User: An arginine on a strand, flanked by lysine and histidine, marks this site on a putative ATP-dependent zinc protease domain-containing protein from Guyparkeria. How does my 75-residue minibinder meet it?

Target: MSRYRIAGTGTIGAAMLACLLAVPVQADDDTHKQIFGYIEDVRVMELERNMRGKLDTGATTSSIDAREIEKFEKDGEDWVRFTVVNRDTEEDQQLEEPVTRIVHIKRHGKDSQERYVVELDLCIGDRLITEEVSLTNREKWNYPLLVGRNHLAGHVLVDSAVKDTREPSCE

Starting binder: QQQQLSDDELDEAAADIADRYEGGKYDTAVYYPNKSDPNAPSTLELIAADGTTATVEINPGETAEERRRRLRRQQ

Predicted starting complex, target first:
């Protein structure tokens, strides 16, 4: 009876098992995550200015304080025009961006509310991140920008005990 | 003060729930007030783009933080 007696196979098998035991939990291999406070200055690249943002790991989608939100059509695609108020200077900036998604809020016997979603480039520390931002009137909220998991994931760890740890520096 | 949400507050609560519940996969929220008792919980139906649905409640007198905590426990 011809038996393969490969002592190296047994040893290789043990070494291969040791190598298989070293599989790390794959979080993300495209970034070093950085620690930020729960409130930070964030640069909105399309506005060419900073906004104060709450870094909110409980929210999926970022949101920005916007007014005068109007959908329109451009080249057969849905676009939205909206105004962002500078709370420090009270000067307005108007943007036009393609609509990526619409969130619908419906009540029986009443008109539906629609919330438009666009992509914006946020600079958080030295990280430039392009992800979805929901447009809504946030006048009653303490912070005009809410940074959700879509901008935070893979980039940011939030320290709930601190704020204002660094300035945006993507350029 | 602690019982009924205004229409605007209900819209905000619905949007907040749709963005947070079960990883924020829902993009439509339809709410149904309790017609026989406006101080009873309202029902919120959440609908994902793929047609998946979930049903949650908005309780009177509940703050947004209390609601978020309750809903996290229900997920």
């Amino acid at each position: 009876m011809s038996r393969y007696r490969i002592a190296g196979t047994g040893t290789i098998g043990a070494a291969m098992l040791a190598c298989l035991l070293a599989v790390p939990v794959q979080a993300d291999d495209d970034t070093h995550k950085q620690i930020f406070g729960y409130i930070e200055d964030v640069r909105v690249m399309e506005l060419e200015r900073n906004m104060r943002g709450k870094l909110d790991t409980g929210a999926t989608t970022s949101s920005i304080d916007a007014r005068e939100i109007e959908k329109f059509e451009k080249d057969g695609e849905d676009w939205v025009r909206f105004t962002v108020v500078n709370r420090d200077t009270e000067e307005d900036q108007q943007l036009e961006e393609p609509v990526t998604r619409i969130v619908h809020i419906k009540r029986h016997g009443k008109d539906s509310q629609e919330r438009y979603v666009v992509e914006l480039d946020l600079c958080i520390g030295d990280r430039l991140i392009t992800e979805e931002v929901s447009l809504t009137n946030r006048e009653k909220w303490n912070y005009p920008l809410l940074v959700g998991r879509n901008h935070l994931a893979g980039h940011v760890l939030v320290d709930s005990a601190v704020k204002d740890t660094r300035e945006p520096s993507c350029e | 003060q602690q019982q009924q949400l205004s229409d605007d507050e209900l819209d905000e609560a619905a949007a907040d729930i749709a963005d947070r519940y079960e990883g924020g996969k829902y993009d439509t929220a339809v709410y149904y007030p309790n017609k026989s008792d406006p101080n009873a919980p309202s029902t919120l139906e959440l609908i994902a783009a793929d047609g998946t649905t979930a049903t949650v409640e908005i309780n009177p007198g509940e703050t947004a933080e209390e609601r978020r905590r309750r809903l996290r426990r229900q997920q």

Expert: That arginine is the target's Arg107. The binder's first strand pairs with the target's His104 and Lys106, while its first helix runs from the target's Arg107, past Ile105, to the Thr60 loop. All structures and binding changes here are computed predictions, not observations.

User: Is the mutant with binder edits Ala14 to Ile and Val30 to Ile worse at binding than the start?

Expert: No, it is predicted to be far better, and becomes the parent sequence. On the helix, Ile14 keeps alanine's contact with the target's Ile105 and also reaches Arg107. On the strand, Ile30 lies against the target's Lys106, as valine does. The larger side chains probably bury more surface, though neither earns separate credit.

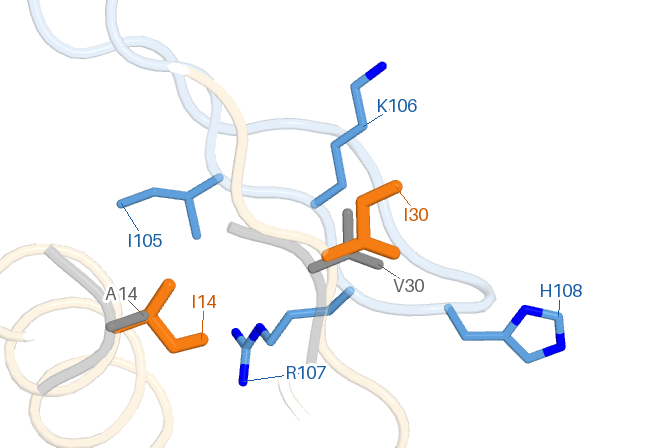
Ala14 to Ile and Val30 to Ile, old side chains gray and new orange, with target Ile105, Lys106, Arg107 and His108 in blue. Each close-up shows one of several predicted models, with close polar atoms joined by dashes; the text goes by what most predictions agree on, which may be fewer bonds.

User: Does Asp19 to Thr leave the target bound more firmly?

Expert: No, far less firmly, by prediction. The helix's Asp19 hydrogen-bonds with the target's Thr60 and Thr61. Neutral threonine may be unable to sustain that network, but the mutant has no reliable placement to inspect.

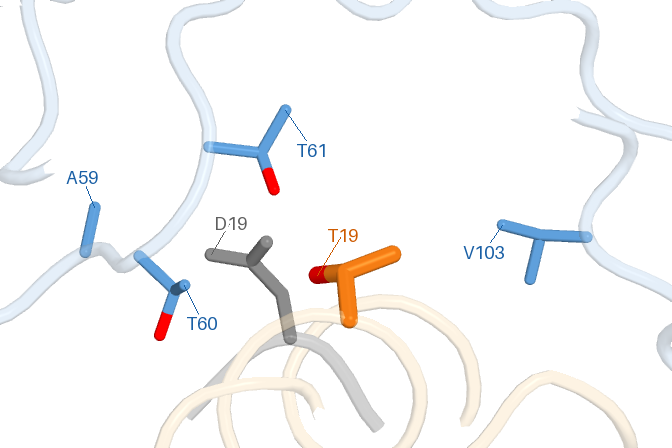
Asp19 to Thr, overlaid on the parent's pose, near target Thr60 and Thr61.

User: Assume Glu12 to Arg and Asp27 to Thr are introduced. Is binding predicted to drop?

Expert: Yes, sharply. The helix's Glu12 forms a salt bridge with target Arg115, and the strand's Asp27 with target Arg101. The mutant's position is uncertain, but removing two acids and adding a positive charge plausibly suits this basic surface poorly.

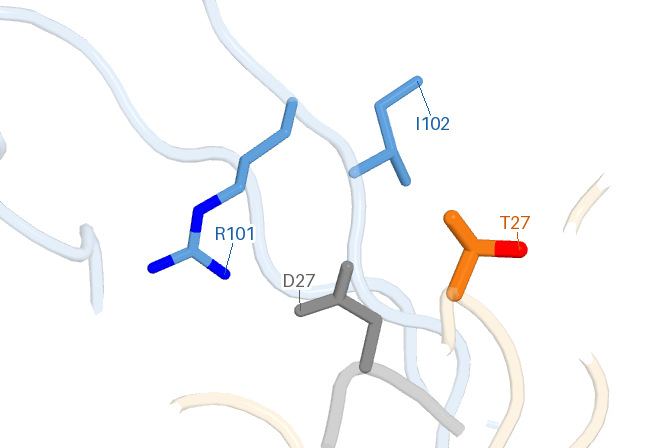
Asp27 to Thr beside target Arg101 and Ile102.

User: Evaluate Asp11 to Thr with Gly23 to Tyr against the parent sequence.

Expert: It is expected to underperform badly. Helix position 11 trades its salt bridge with target Arg107 for a hydrogen bond. In a binder loop, Gly23 grazes the target's Thr60 and Arg149, whereas tyrosine finds no lasting partner. The binder also shifts, and its Glu12 loses target Arg115.

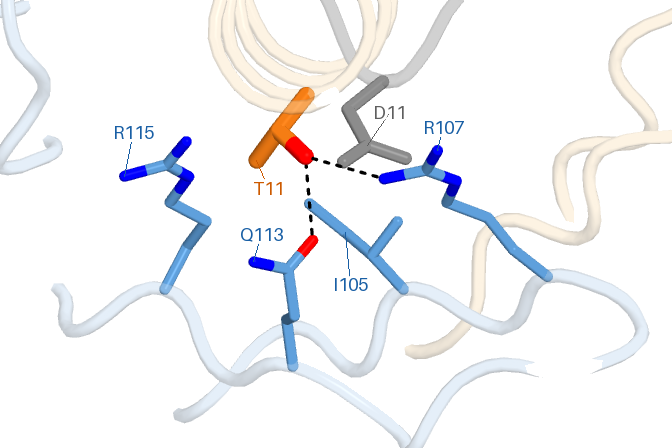
Asp11 to Thr among target Ile105, Arg107, Gln113 and Arg115.

User: Is it correct that Ala15 to Ile with Tyr31 to Trp outperforms the parent sequence?

Expert: No, its predicted binding is much weaker. Helix position 15 adds target Ile105 to its contact with Arg115, and Trp31 keeps tyrosine's strand pairing and packing against target Arg107. However, the binder's Glu12 loses its salt bridge. Extra bulk at either position may unsettle nearby contacts.

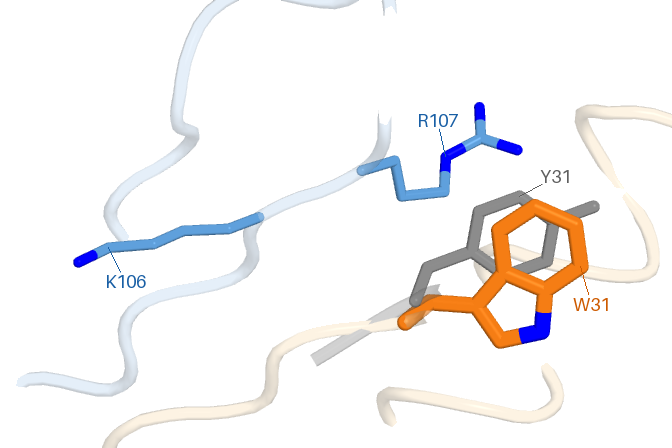
Tyr31 to Trp beside target Lys106 and Arg107.

User: Give me a call on Asp11 to Phe: keep, cut, or indifferent?

Expert: Cut; modelled binding worsens greatly. Phenylalanine rests against the target's Ile105 and Gln113, but gives up the salt bridge to Arg107 and the hydrogen bond to Gln113. The rigid ring apparently offers that arginine nothing in exchange.

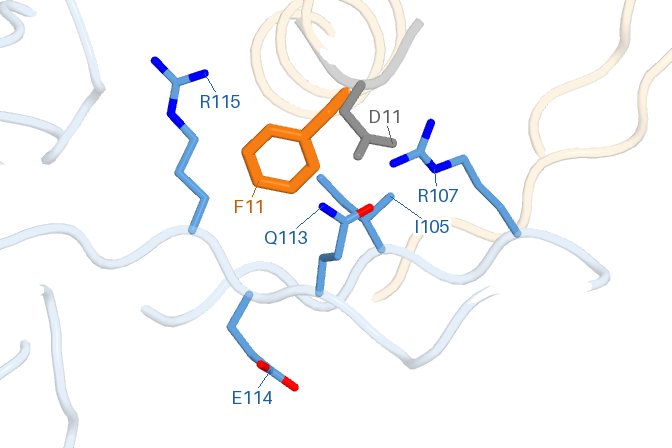
Asp11 to Phe among target Ile105, Arg107 and Gln113.

User: Is Asp11 to Thr alone worse than the parent sequence?

Expert: Yes, it is predicted to be worse. Threonine hydrogen-bonds to the target's Arg107 and Gln113, probably an incomplete substitute for the charge pair. The loss is milder than with Tyr23 present, suggesting that the loop edit adds its own cost.

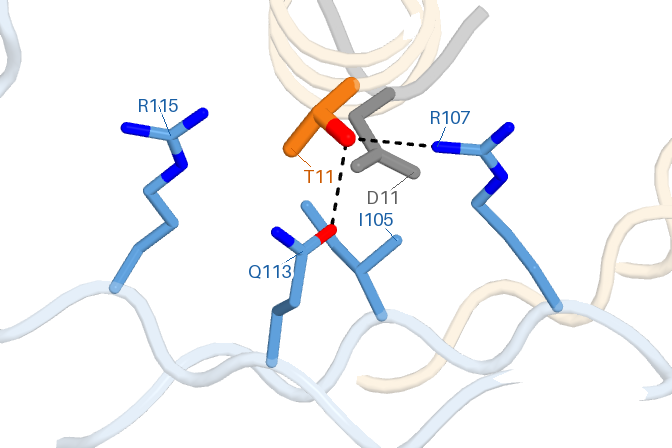
Asp11 to Thr near target Arg107 and Gln113.

User: I'm curious whether Glu12 to Leu with Thr28 to Glu holds the target more firmly.

Expert: No, the computed hold is far weaker, and no dependable pose emerges. Leucine cannot keep Glu12's salt bridge with target Arg115. The strand's Thr28 sits against target His104 and Lys106, and glutamate is less inclined to form strands. Either edit could be responsible.

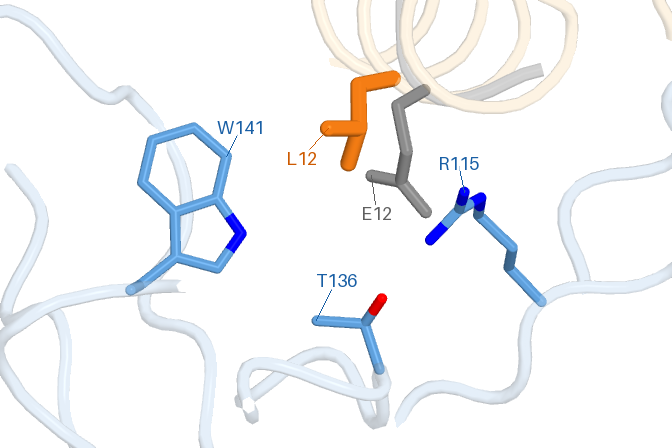
Glu12 to Leu near target Arg115, Thr136 and Trp141.

User: Suppose Arg20 to Glu is introduced. Is binding predicted to fall?

Expert: No, it is predicted to rise, and this becomes the parent sequence. The helix's Arg20 pairs with target Asp56 and touches Gly58 and Ala59. Glutamate instead lies against target Thr60 and forms a salt bridge with Arg149. The binder's Asp16 takes over hydrogen bonding to target Thr60 from Asp19, which gains a salt bridge with target Arg101. The charge reversal seems to let the helix engage more of the target's arginines.

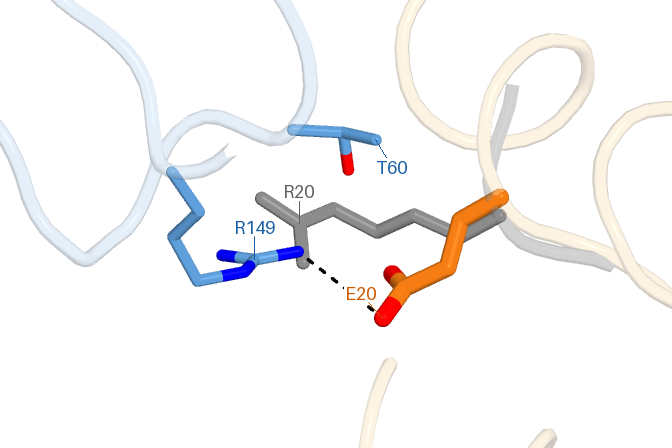
Arg20 to Glu near target Thr60 and Arg149, with the old binder overlaid on the new pose.

User: How does Ala18 to Met with Ile30 to Val compare with this parent sequence?

Expert: It is expected to fall far short. Methionine packs against target Val103, which the helix's Ala18 only brushes, and Val30 still meets target Lys106. But the binder's Ile14 loses target Arg107, so the new packing may come at the expense of the old.

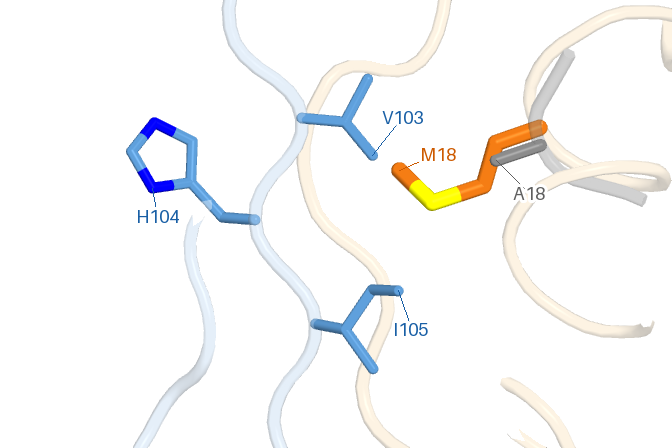
Ala18 to Met beside target Val103, His104 and Ile105.

User: Is it fair to say that Ala18 to Met with Asp37 to Asn outperforms the parent sequence?

Expert: No, it underperforms in the prediction. Loop position 37 has no stable target contact as either residue. Met18 again meets target Val103, while the binder's Ile14 and Asp16 lose target Arg107 and Thr60, respectively. Methionine is the shared suspect in both mutants, though neither isolates it.

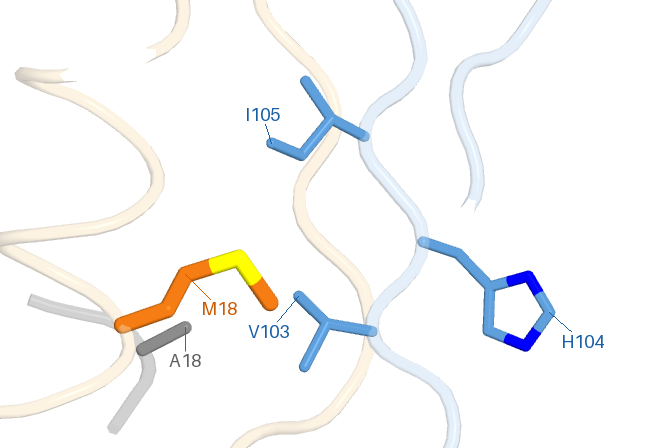
Ala18 to Met with the target strand from Val103 to Ile105.

User: Thr28 to Leu with Ala29 to Thr: keep, cut, or indifferent?

Expert: Cut; predicted binding falls steeply. Thr28 rests on target His104, and Ala29 makes backbone hydrogen bonds with target His104 and Lys106. Larger side chains might disturb this pairing, but the mutant cannot be placed with confidence.

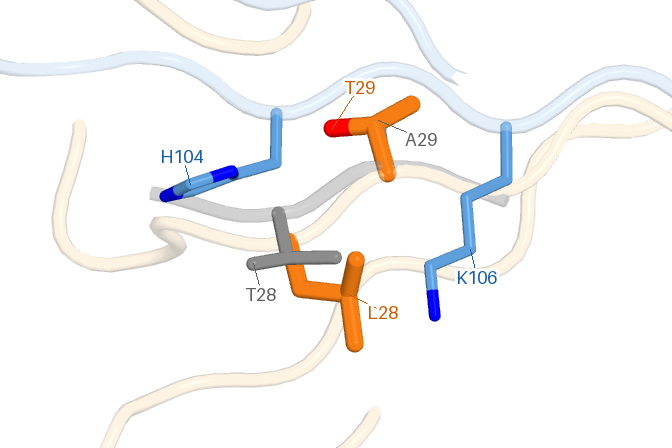
Thr28 to Leu and Ala29 to Thr opposite target His104 and Lys106.

User: Is the mutant with Asp11 to Leu and Asp37 to Asn worse at binding?

Expert: No, it is predicted to be better, and both edits enter the parent sequence. Leu11 exchanges aspartate's polar bonds for packing against the target's Ile105, Arg107 and Gln113. Unlike phenylalanine, it stays against the arginine, which may repay the lost salt bridge. Asn37 has no steady partner, so leucine is the likelier contributor, though it is untested alone.

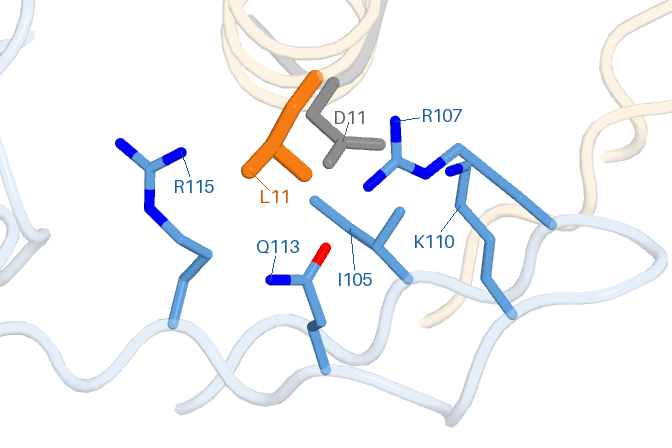
Asp11 to Leu among target Ile105, Arg107 and Gln113.

User: Does Ala29 to Glu with Ile30 to Gln give a firmer grip than the parent sequence?

Expert: No, the modelled grip is much looser, with no trustworthy bound structure. Ala29 pairs with the target strand, and Ile30 leans on target Lys106. Long polar replacements may weaken both the packing and the binder's strand.

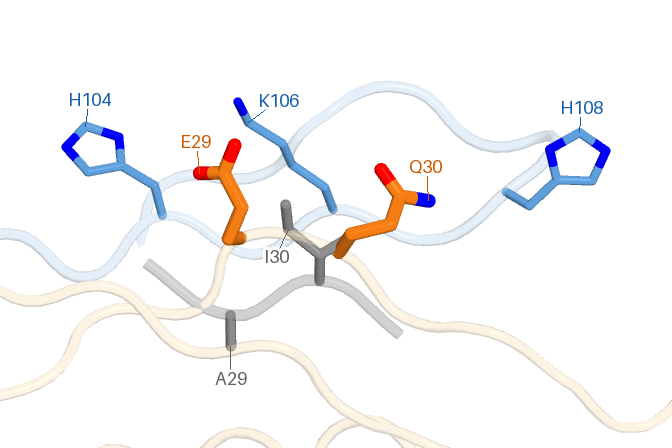
Ala29 to Glu and Ile30 to Gln, overlaid on the parent's pose, near target His104, Lys106 and His108.

User: With Asp16 to Leu and Thr28 to Gln, is binding predicted to drop?

Expert: Yes, by a wide margin. On the helix, Leu16 loses aspartate's hydrogen bonds to target Thr60 and finds no stable replacement. Gln28 only skims target His104, where threonine packs. The binder's Asp8 and Glu20 also lose salt bridges with target Lys140 and Arg149, suggesting a broader loosening.

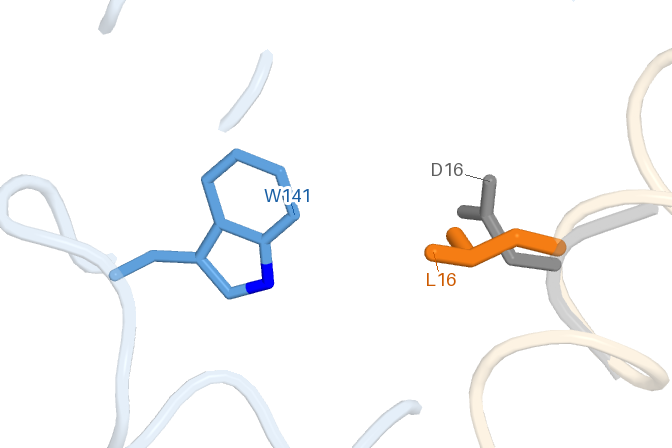
Asp16 to Leu with target Trp141, the old binder overlaid on the new pose.

User: Which design is best overall, and what does this target want?

Expert: The best carries Asp11 to Leu, Ala14 to Ile, Arg20 to Glu, Val30 to Ile and Asp37 to Asn, and is predicted to bind far better than the start, with a confidently modelled interface.

Its sequence: QQQQLSDDELLEAIADIADEYEGGKYDTAIYYPNKSNPNAPSTLELIAADGTTATVEINPGETAEERRRRLRRQQ

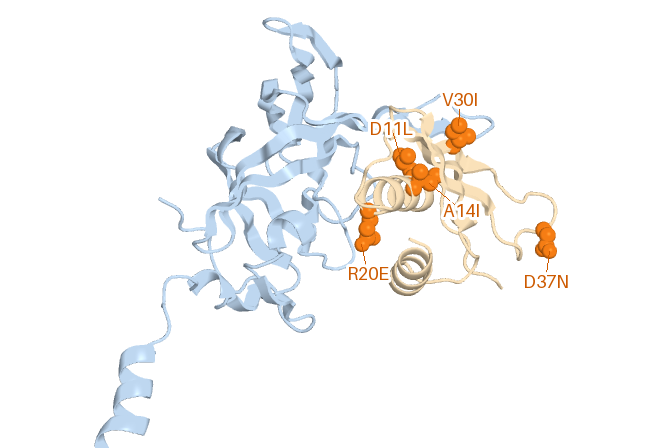
The final complex, target pale blue and binder pale orange, with side chains that differ from the start as orange spheres.

The predictions favor branched aliphatic side chains at binder positions 11 and 14, covering the target's Ile105 and Arg107. Around them they favor acids: Glu12 for target Arg115, Asp16 for Thr60, Asp19 for Thr61 and Arg101, and Glu20 for Arg149. Binder positions 27 to 31 supply the strand pairing, faring best with Thr28, a small Ala29 and Ile30.

They disfavor phenylalanine or threonine at binder position 11 and threonine at 19. With less certainty, because those edits come in pairs, they also argue against removing the acids at 12, 16 and 27, adding bulk at 15, 18, 23 or 31, and replacing the middle of the paired strand.